# Side-chain swaps in an antibody Fv directed at a pentapeptide repeat protein

The target was a pentapeptide repeat-containing protein from Cyanobacteriota, possibly a single domain of it. The site spanned short strands and adjoining loops, where tryptophan and aliphatic side chains lay among polar and charged residues.

Target sequence: MDTCELLKLYAVGERDFPETKLSNADLVGENLSGINLSRSIIWSTNLSNTSLKRANLMLTSLAWSDLSGANLSGANLSGADLSGANLSGADLRGADLSGTILIQVNLAGAIMPDGITQN

Starting Fv: VH: EVQLVQSGAEVKKPGSSVKVSCKASGGSSSRFAASWVRQAPGQGLEWMGGIIPLYDFTNYAQKFQGRVTITADESTSTAYMELSSLRSEDTAVYYCARGNDEDSTEPFAFTSWGQGTLVTVSS VL: NFMLTQPHSVSESPGKTVTISCTRSSGSIGKHGLYWYQQRPGSAPTTVIYRYSQRPSGVPDRFSGSIDSSSNSASLTISGLKTEDEADYYCQSFDPSLDSAVFGGGTKLTVL

In silico complex, binder last:
Amino acid sequence: MDTCELLKLYAVGERDFPETKLSNADLVGENLSGINLSRSIIWSTNLSNTSLKRANLMLTSLAWSDLSGANLSGANLSGADLSGANLSGADLRGADLSGTILIQVNLAGAIMPDGITQN
Amino acid sequence: EVQLVQSGAEVKKPGSSVKVSCKASGGSSSRFAASWVRQAPGQGLEWMGGIIPLYDFTNYAQKFQGRVTITADESTSTAYMELSSLRSEDTAVYYCARGNDEDSTEPFAFTSWGQGTLVTVSS
Amino acid sequence: NFMLTQPHSVSESPGKTVTISCTRSSGSIGKHGLYWYQQRPGSAPTTVIYRYSQRPSGVPDRFSGSIDSSSNSASLTISGLKTEDEADYYCQSFDPSLDSAVFGGGTKLTVL
């Protein structure tokens, strides 16, 4: 599935996209609130300033992706792999980070699940 | 630390197939991932393909597409690479390589390497 | 898709410092991971740097990695050079357009 097809389906009300494979995609500033992308591969994808509020990203690999300034409030990131991802300035309030892999993640200025801003 | 042990050296005739195994110990099976990298005599390292069973992900370098099959058995923490229609230029050392000790599925971050398997294709 | 270009060979005396470069032809050096492998003659590769500058356990701190965004290149620096450092060195990064790994051509380090 390419980004154009994903956005068209989302616009007409589809929310269920589990096991989706996206790499090198450009989704800057998109509204994907409530999307189900569980168990997906989303490598080296630009998701900066995207709304992913209450998104299901359980067990999704987001390695090397740019999530800077993204709204991830209430998202399920349990078991997700964010290795090398940029989360600077992201909003993670109420996000589930249980078992999330955070190796070499940029969290500068991110609002953490408890509401505390990361230095 | 993950340790990778490969099957022994093989001598093959042109047109045949070879299947090399790579058994991991000391890692978690839930995020098992493996890549295969080959090195012809006097040459550099060349990525052949990789597998991440958690995502049902398998990918191959275009050069090997149609000739290589990479599989995994999660219950034994073993990956396999099968190369078919062997030619003399497939004579090489074949390495398996794997990511970090934290079971990350980060694409192609190699922190552990197998000892290598020499495959000789005699014409 | 892109290339990683390394010098074919470098040499230096024991105790000195050597730097091996790795230049990425397209896409940012800083966005897809960059790794360094050492391969001594007759041996399997071992990892000396991962994620630009991280040293795996057991790698001496005289090995260091860095990147330079302006030249779109990475560097492996070995200080206090020892004869056992004589090896081939490869850089590697992820190609997100093909979901593949790309290796540099390798650099032969000779310790004279």
């Amino acid at each position: 599935m390419d980004t154009c097809e994903l956005l068209k389906l989302y616009a007409v009300g589809e929310r269920d996209f589990p096991e989706t494979k996206l790499s090198n995609a450009d989704l800057v500033g998109e509204n994907l609130s409530g999307i189900n992308l569980s168990r997906s591969i989303i490598w080296s994808t630009n998701l900066s300033n995207t709304s992913l509020k209450r998104a299901n990203l359980m067990l999704t690999s987001l390695a090397w992706s740019d999530l800077s300034g993204a709204n991830l409030s209430g998202a399920n990131l349990s078991g997700a792999d964010l290795s090398g991802a940029n989360l600077s300035g992201a909003d993670l309030r109420g996000a589930d980070l249980s078992g999330t892999i955070l190796i070499q993640v940029n969290l500068a200025g991110a609002i953490m699940p408890d509401g505390i801003t990361q230095n | 630390e993950v340790q990778l042990v490969q099957s022994g050296a093989e001598v093959k005739k042109p047109g045949s197939s070879v299947k090399v195994s790579c058994k991991a110990s000391g890692g978690s099976s839930s995020r098992f991932a493996a890549s295969w990298v080959r090195q012809a005599p006097g040459q550099g390292l060349e990525w052949m393909g990789g597998i991440i069973p958690l995502y049902d992900f398998t990918n191959y370098a275009q050069k090997f597409q149609g000739r290589v099959t990479i599989t995994a058995d999660e219950s034994t923490s073993t990956a396999y690479m099968e190369l078919s229609s062997l030619r003399s230029e497939d004579t090489a050392v074949y390495y398996c390589a794997r990511g970090n000790d934290e079971d990350s599925t980060e694409p192609f971050a190699f922190t552990s390497w197998g000892q290598g398997t020499l495959v000789t294709v005699s014409s | 898709n892109f290339m990683l270009t390394q010098p074919h060979s470098v040499s230096e005396s024991p105790g000195k410092t050597v730097t091996i470069s790795c230049t990425r032809s397209s896409g940012s050096i800083g966005k897809h991971g960059l790794y360094w492998y050492q391969q001594r003659p007759g041996s399997a590769p071992t990892t000396v740097i991962y994620r630009y500058s991280q040293r795996p356990s057991g790698v001496p701190d005289r090995f260091s990695g860095s990147i330079d965004s302006s030249s779109n290149s990475a560097s492996l620096t070995i200080s206090g050079l020892k004869t056992e450092d004589e090896a081939d060195y490869y850089c590697q990064s992820f190609d997100p357009s093909l979901d593949s790994a790309v290796f540099g051509g390798g650099t032969k380090l000779t310790v004279l």

All structures and outcomes were computed rather than measured, so every effect on binding is a prediction. Numbering is sequential along each chain. Antibody residues carry the prefix VH or VL, and unprefixed residues belong to the target. Each variant was made from and compared with the reference, the best design up to that point.

## The heavy-chain loops

VH E102G, in CDR-H3, left predicted binding essentially unchanged, and the starting Fv remained the reference. Neither glutamate nor glycine made a lasting contact with the target, suggesting that the acidic side chain contributed little.

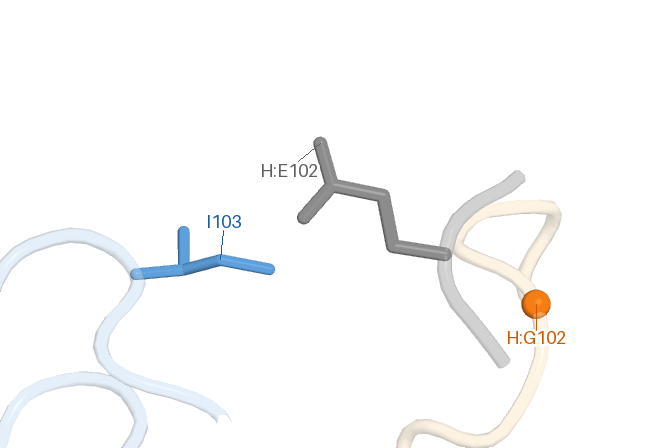
VH E102G near Ile103, with the old side chain in gray, the new one in orange and the target in blue. Throughout, dashed lines are the polar contacts of just the one model drawn; the text goes by what most predictions agree on, which may be fewer bonds.

VH A109L, also in CDR-H3, outperformed the reference in silico and was carried forward. Neither residue engaged the target steadily, so the contacts did not explain the gain. The larger leucine may have improved packing within the antibody and supported the loop.

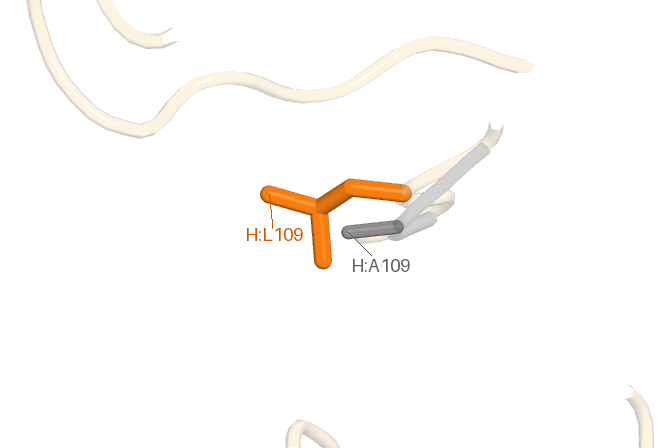
VH A109L, with no target residue near enough to be drawn.

The CDR-H2 swap VH L54F was predicted to boost binding and joined the reference. Leucine had found no stable partner, whereas phenylalanine rested against Leu59. VH Arg31 also acquired a hydrogen bond to the Leu59 backbone. The ring probably reached a nonpolar surface that the shorter side chain could not cover.

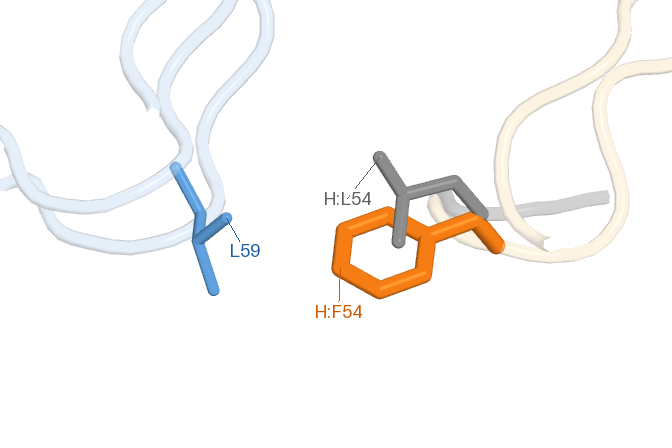
VH L54F beside Leu59.

## The light-chain contacts and surrounding loops

VL P96N, in CDR-L3, underperformed in silico and was set aside. Proline had lain against Asn24 and Ser44, and asparagine kept only the Ser44 contact. A new salt bridge between VL Asp99 and Lys21 evidently did not compensate. The compact proline ring may have both fitted this surface and restrained the loop backbone.

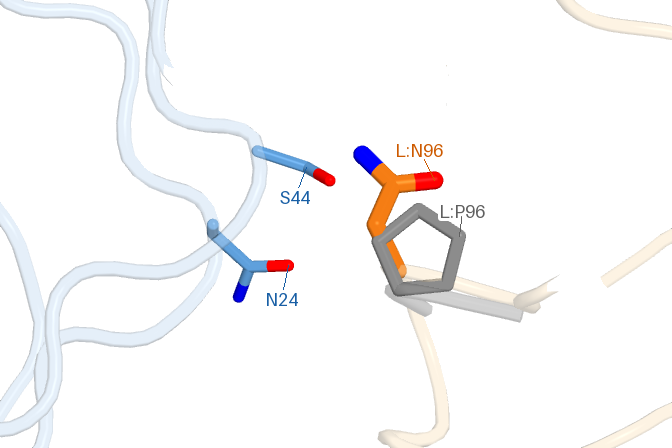
VL P96N with Asn24 and Ser44.

Combining VH E106V/P107V in CDR-H3 with VL R51Q/D99V in CDR-L2 and CDR-L3 was predicted to diminish binding sharply, and the reference stood. Before the swaps, VH Glu106 had contacted Trp64, and VH Pro107 both Trp43 and Trp64. VL Arg51 had lain against Trp64, Ile103 and Gln104, with a backbone hydrogen bond to the last, while VL Asp99 had touched Trp43 and hydrogen-bonded to Ser23.

The variant could not be placed reliably on the target, so its contacts were unknown and no single swap could be blamed. In general, valine offers neither the hydrogen bonding of a carboxylate nor the backbone constraint of proline, and glutamine lacks the reach and charge of arginine.

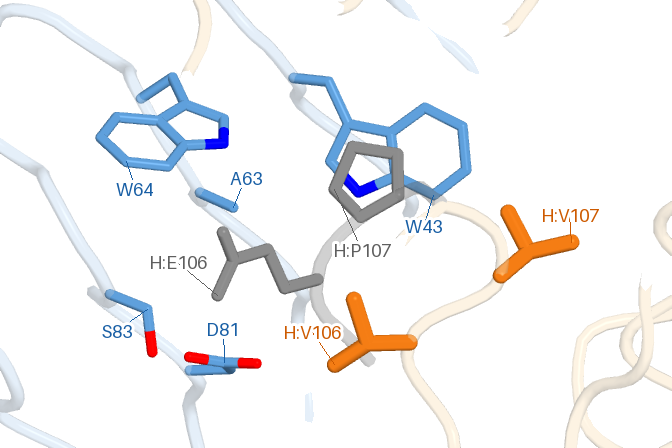
VH E106V/P107V overlaid on the earlier design's pose, with Trp43, Ala63, Trp64, Asp81 and Ser83.

With VL S53D, in CDR-L2, the variant performed about as well as the reference in silico and was not retained. Serine had no persistent target contact, and aspartate only grazed Gln104. A hydrogen bond appeared between VH Ser104 and Ser83, without evident net benefit.

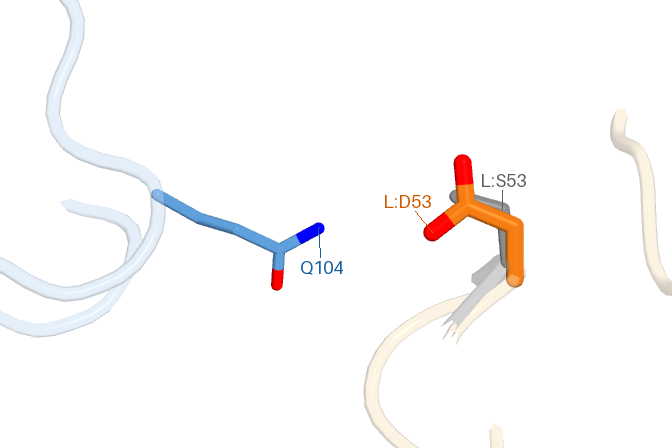
VL S53D next to Gln104.

The variant bearing VH F32Q/T58I/D101E and VL Y52N outperformed the reference in silico and replaced it. The heavy-chain positions, in CDR-H1, CDR-H2 and CDR-H3 respectively, had no steady target contact before or after. In CDR-L2, VL Tyr52 had leaned on Trp64, a contact that asparagine gave up.

Meanwhile, VL His32 and VL Phe94 gained contact with Trp64, and the backbone of VL Pro96 formed a hydrogen bond to Ser23. Removing the tyrosine may have let other light-chain residues settle around the tryptophan, but none of these swaps was tested alone, so the credit could not be assigned.

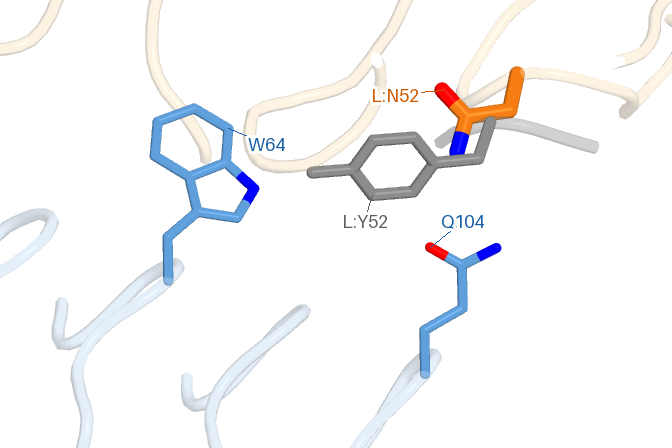
VL Y52N with Trp64 and Gln104.

## The CDR-L3 and CDR-H2 surfaces

VL P96Y underperformed by a wide margin in silico and was discarded. Proline had contacted Asn24 and Ser44 and bonded to Ser23 through its backbone. Tyrosine instead lay against Trp43, Ser44 and Trp64. Across the interface, VH Thr105 picked up Ile101 and VH Phe108 picked up Trp43, but VH Arg31 lost its packing and hydrogen bond with Leu59, and the VH Tyr55 backbone lost its bond to Lys21.

The bulky ring may have shifted the whole Fv. Both asparagine and tyrosine forfeited Asn24 and fared worse, consistent with a preference for the shape and rigidity of proline.

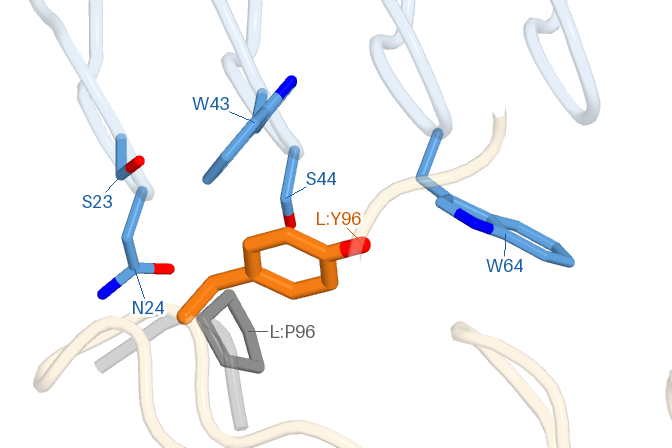
VL P96Y among Ser23, Asn24, Trp43, Ser44 and Trp64.

In CDR-H2, VH Y55L was predicted to diminish binding greatly and was not kept. Tyrosine had spread over Arg39, Ser40, Ile41 and Ser61, hydrogen-bonded to the Leu59 backbone, and used its own backbone to bond with Lys21. Leucine retained only Ile41. VH Arg31 also let go of Leu59 and VH Phe54 of Arg39, although VH Ser104 gained a hydrogen bond to Asp81. This partly polar patch seemed to suit a broad ring tipped with a hydroxyl, features that leucine lacks.

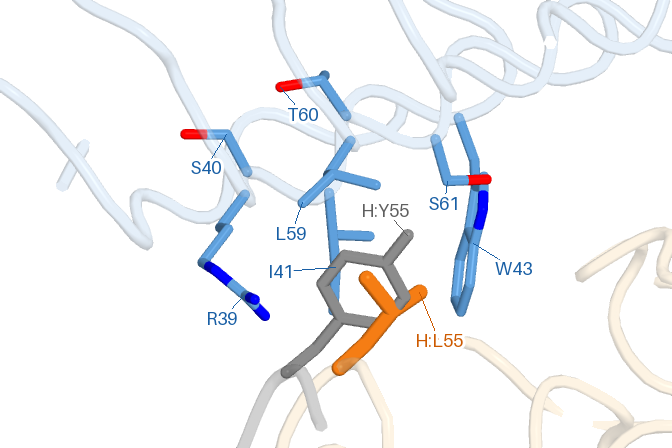
VH Y55L with nearby residues including Arg39, Ser40, Ile41, Leu59 and Ser61.

The CDR-L3 variant VL F94L underperformed severely in silico, so phenylalanine stayed. Its ring had contacted both Trp43 and Trp64, whereas leucine merely brushed Trp64. Backbone hydrogen bonds from VH Asp56 to Lys21 and from VL Pro96 to Ser23 disappeared, while VH Ser104 gained a bond to Asp81. Hydrophobicity alone appeared insufficient, and spanning the tryptophans probably required the size and flat face of the ring.

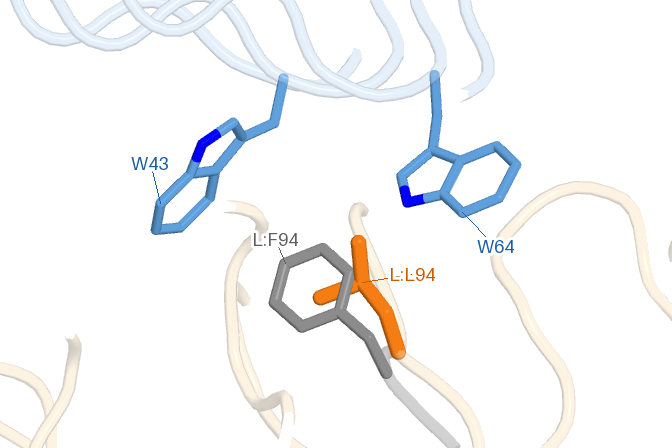
VL F94L with Trp43 and Trp64.

## Positions around the target's loops

VL S53N, in CDR-L2, had no appreciable effect on predicted binding and was not adopted. Asparagine, like serine, made no sustained contact. Together with the aspartate variant, this suggested that small polar residues were largely interchangeable here.

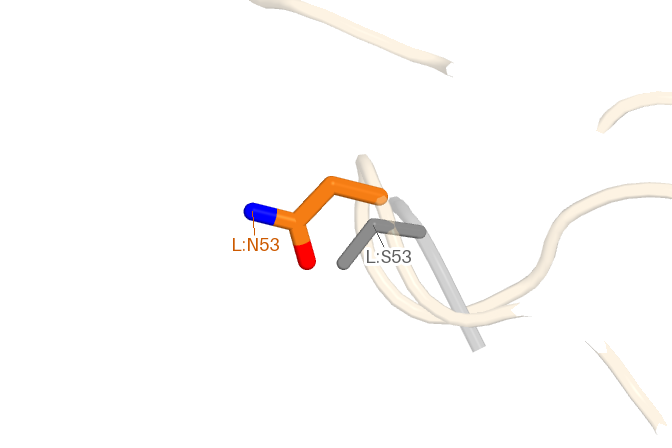
VL S53N, with no target residue within drawing range.

VH S104Q, in CDR-H3, came out roughly level in silico, leaving the reference unchanged. Serine had only skimmed Asp81, Ser83, Ile101 and Ile103, and glutamine held no steady contact. VH Asp103 gained packing against Ile103, while VH Arg31 lost its interactions with Leu59 and VH Asp56 its backbone bond to Lys21. These changes may have offset one another, or the lost contacts may have mattered little by themselves.

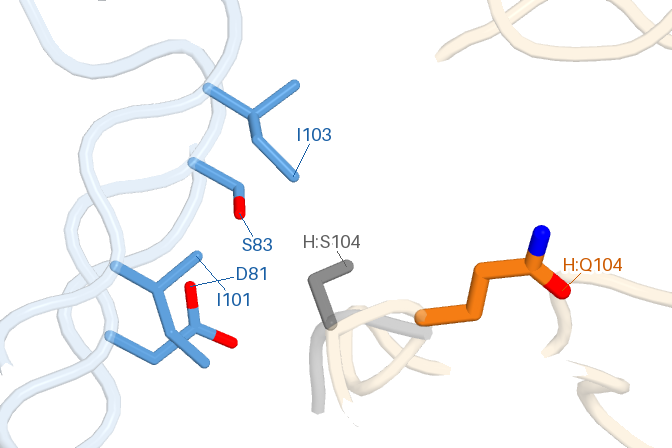
VH S104Q near Asp81, Ser83, Ile101 and Ile103.

VH F54V, in CDR-H2, was predicted to diminish binding substantially and was rejected. Phenylalanine had covered Arg39 and Leu59, and valine held neither. The interactions of VH Arg31 with Leu59 and the backbone bond from VH Tyr55 to Lys21 were also lost. Since leucine too had been inferior here, a long aromatic side chain appeared better able to reach this patch than a shorter aliphatic one.

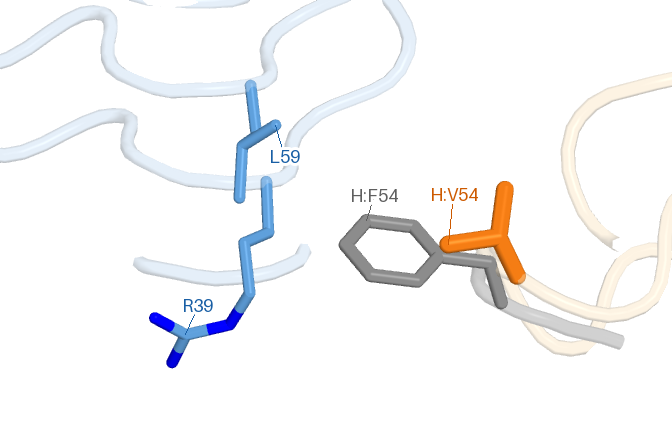
VH F54V with Arg39 and Leu59.

The CDR-H3 swap VH S104W underperformed in silico and was dropped. Tryptophan exchanged the glancing contacts of serine for packing against Ile101. Backbone-mediated hydrogen bonds were lost between VH Thr105 and Asp81, VH Arg31 and Leu59, and VL Pro96 and Ser23. Because the flexible glutamine had been tolerated, the rigid bulk of the indole was a plausible cause.

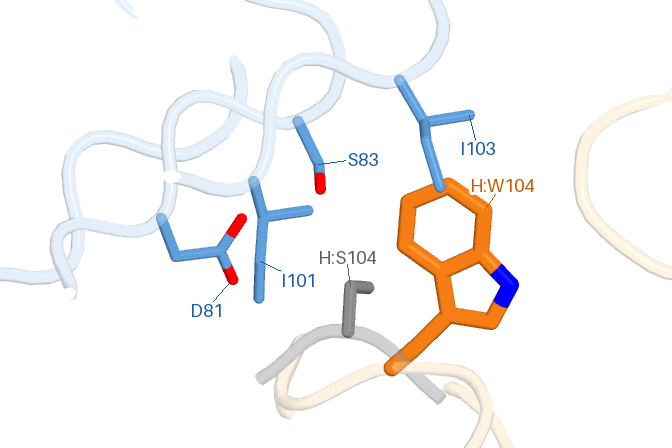
VH S104W near Asp81, Ser83, Ile101 and Ile103.

## The assembled interface

The best design carried VH F32Q/L54F/T58I/D101E/A109L and VL Y52N, and it far outperformed the starting Fv in silico. Its interface was modelled with confidence.

Final Fv: VH: EVQLVQSGAEVKKPGSSVKVSCKASGGSSSRQAASWVRQAPGQGLEWMGGIIPFYDFINYAQKFQGRVTITADESTSTAYMELSSLRSEDTAVYYCARGNEEDSTEPFLFTSWGQGTLVTVSS VL: NFMLTQPHSVSESPGKTVTISCTRSSGSIGKHGLYWYQQRPGSAPTTVIYRNSQRPSGVPDRFSGSIDSSSNSASLTISGLKTEDEADYYCQSFDPSLDSAVFGGGTKLTVL

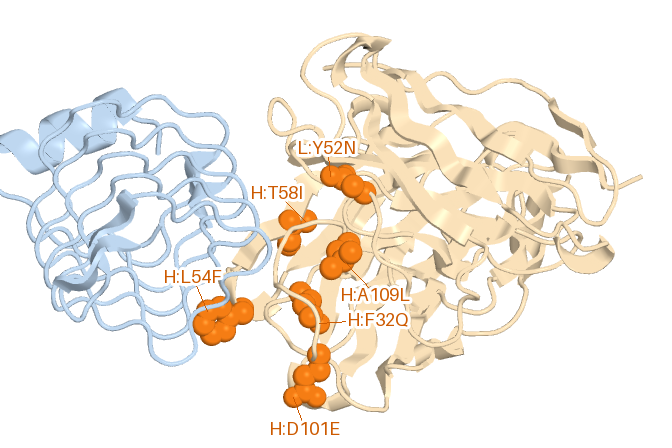
The whole final complex, with the target in pale blue, the Fv in pale orange and side chains that differ from the start as orange spheres.

The predictions favored aromatic side chains on both chains. In CDR-H2, VH Phe54 covered Arg39 and Leu59, while VH Tyr55 combined broad packing around Ile41 with a hydrogen bond to the Leu59 backbone. In CDR-L3, VL Phe94 spanned Trp43 and Trp64, and the compact VL Pro96 was preferred beside Ser23, Asn24 and Ser44.

Other contacts were not tested singly. Nonpolar VH Ile52, VH Phe57 and VH Pro107 met Trp43, and VH Glu106 lay against Trp64. Polar VH Thr105, VL His32 and VL Asp99 hydrogen-bonded to Asp81, Ser44 and Ser23, respectively. VH Arg31 bonded to the backbone of Leu59 and Gly79, and VL Arg51 reached Ile103 and Gln104. Away from direct contact, leucine was favored over alanine at VH position 109, whereas the swaps at VH 102 and VL 53 made little difference.

The predictions argued against shrinking the aromatics at VH 54, VH 55 and VL 94 to aliphatic residues, replacing VL Pro96, placing tryptophan at VH 104, or changing several residues around the target's tryptophans at once in the manner of VH E106V/P107V with VL R51Q/D99V.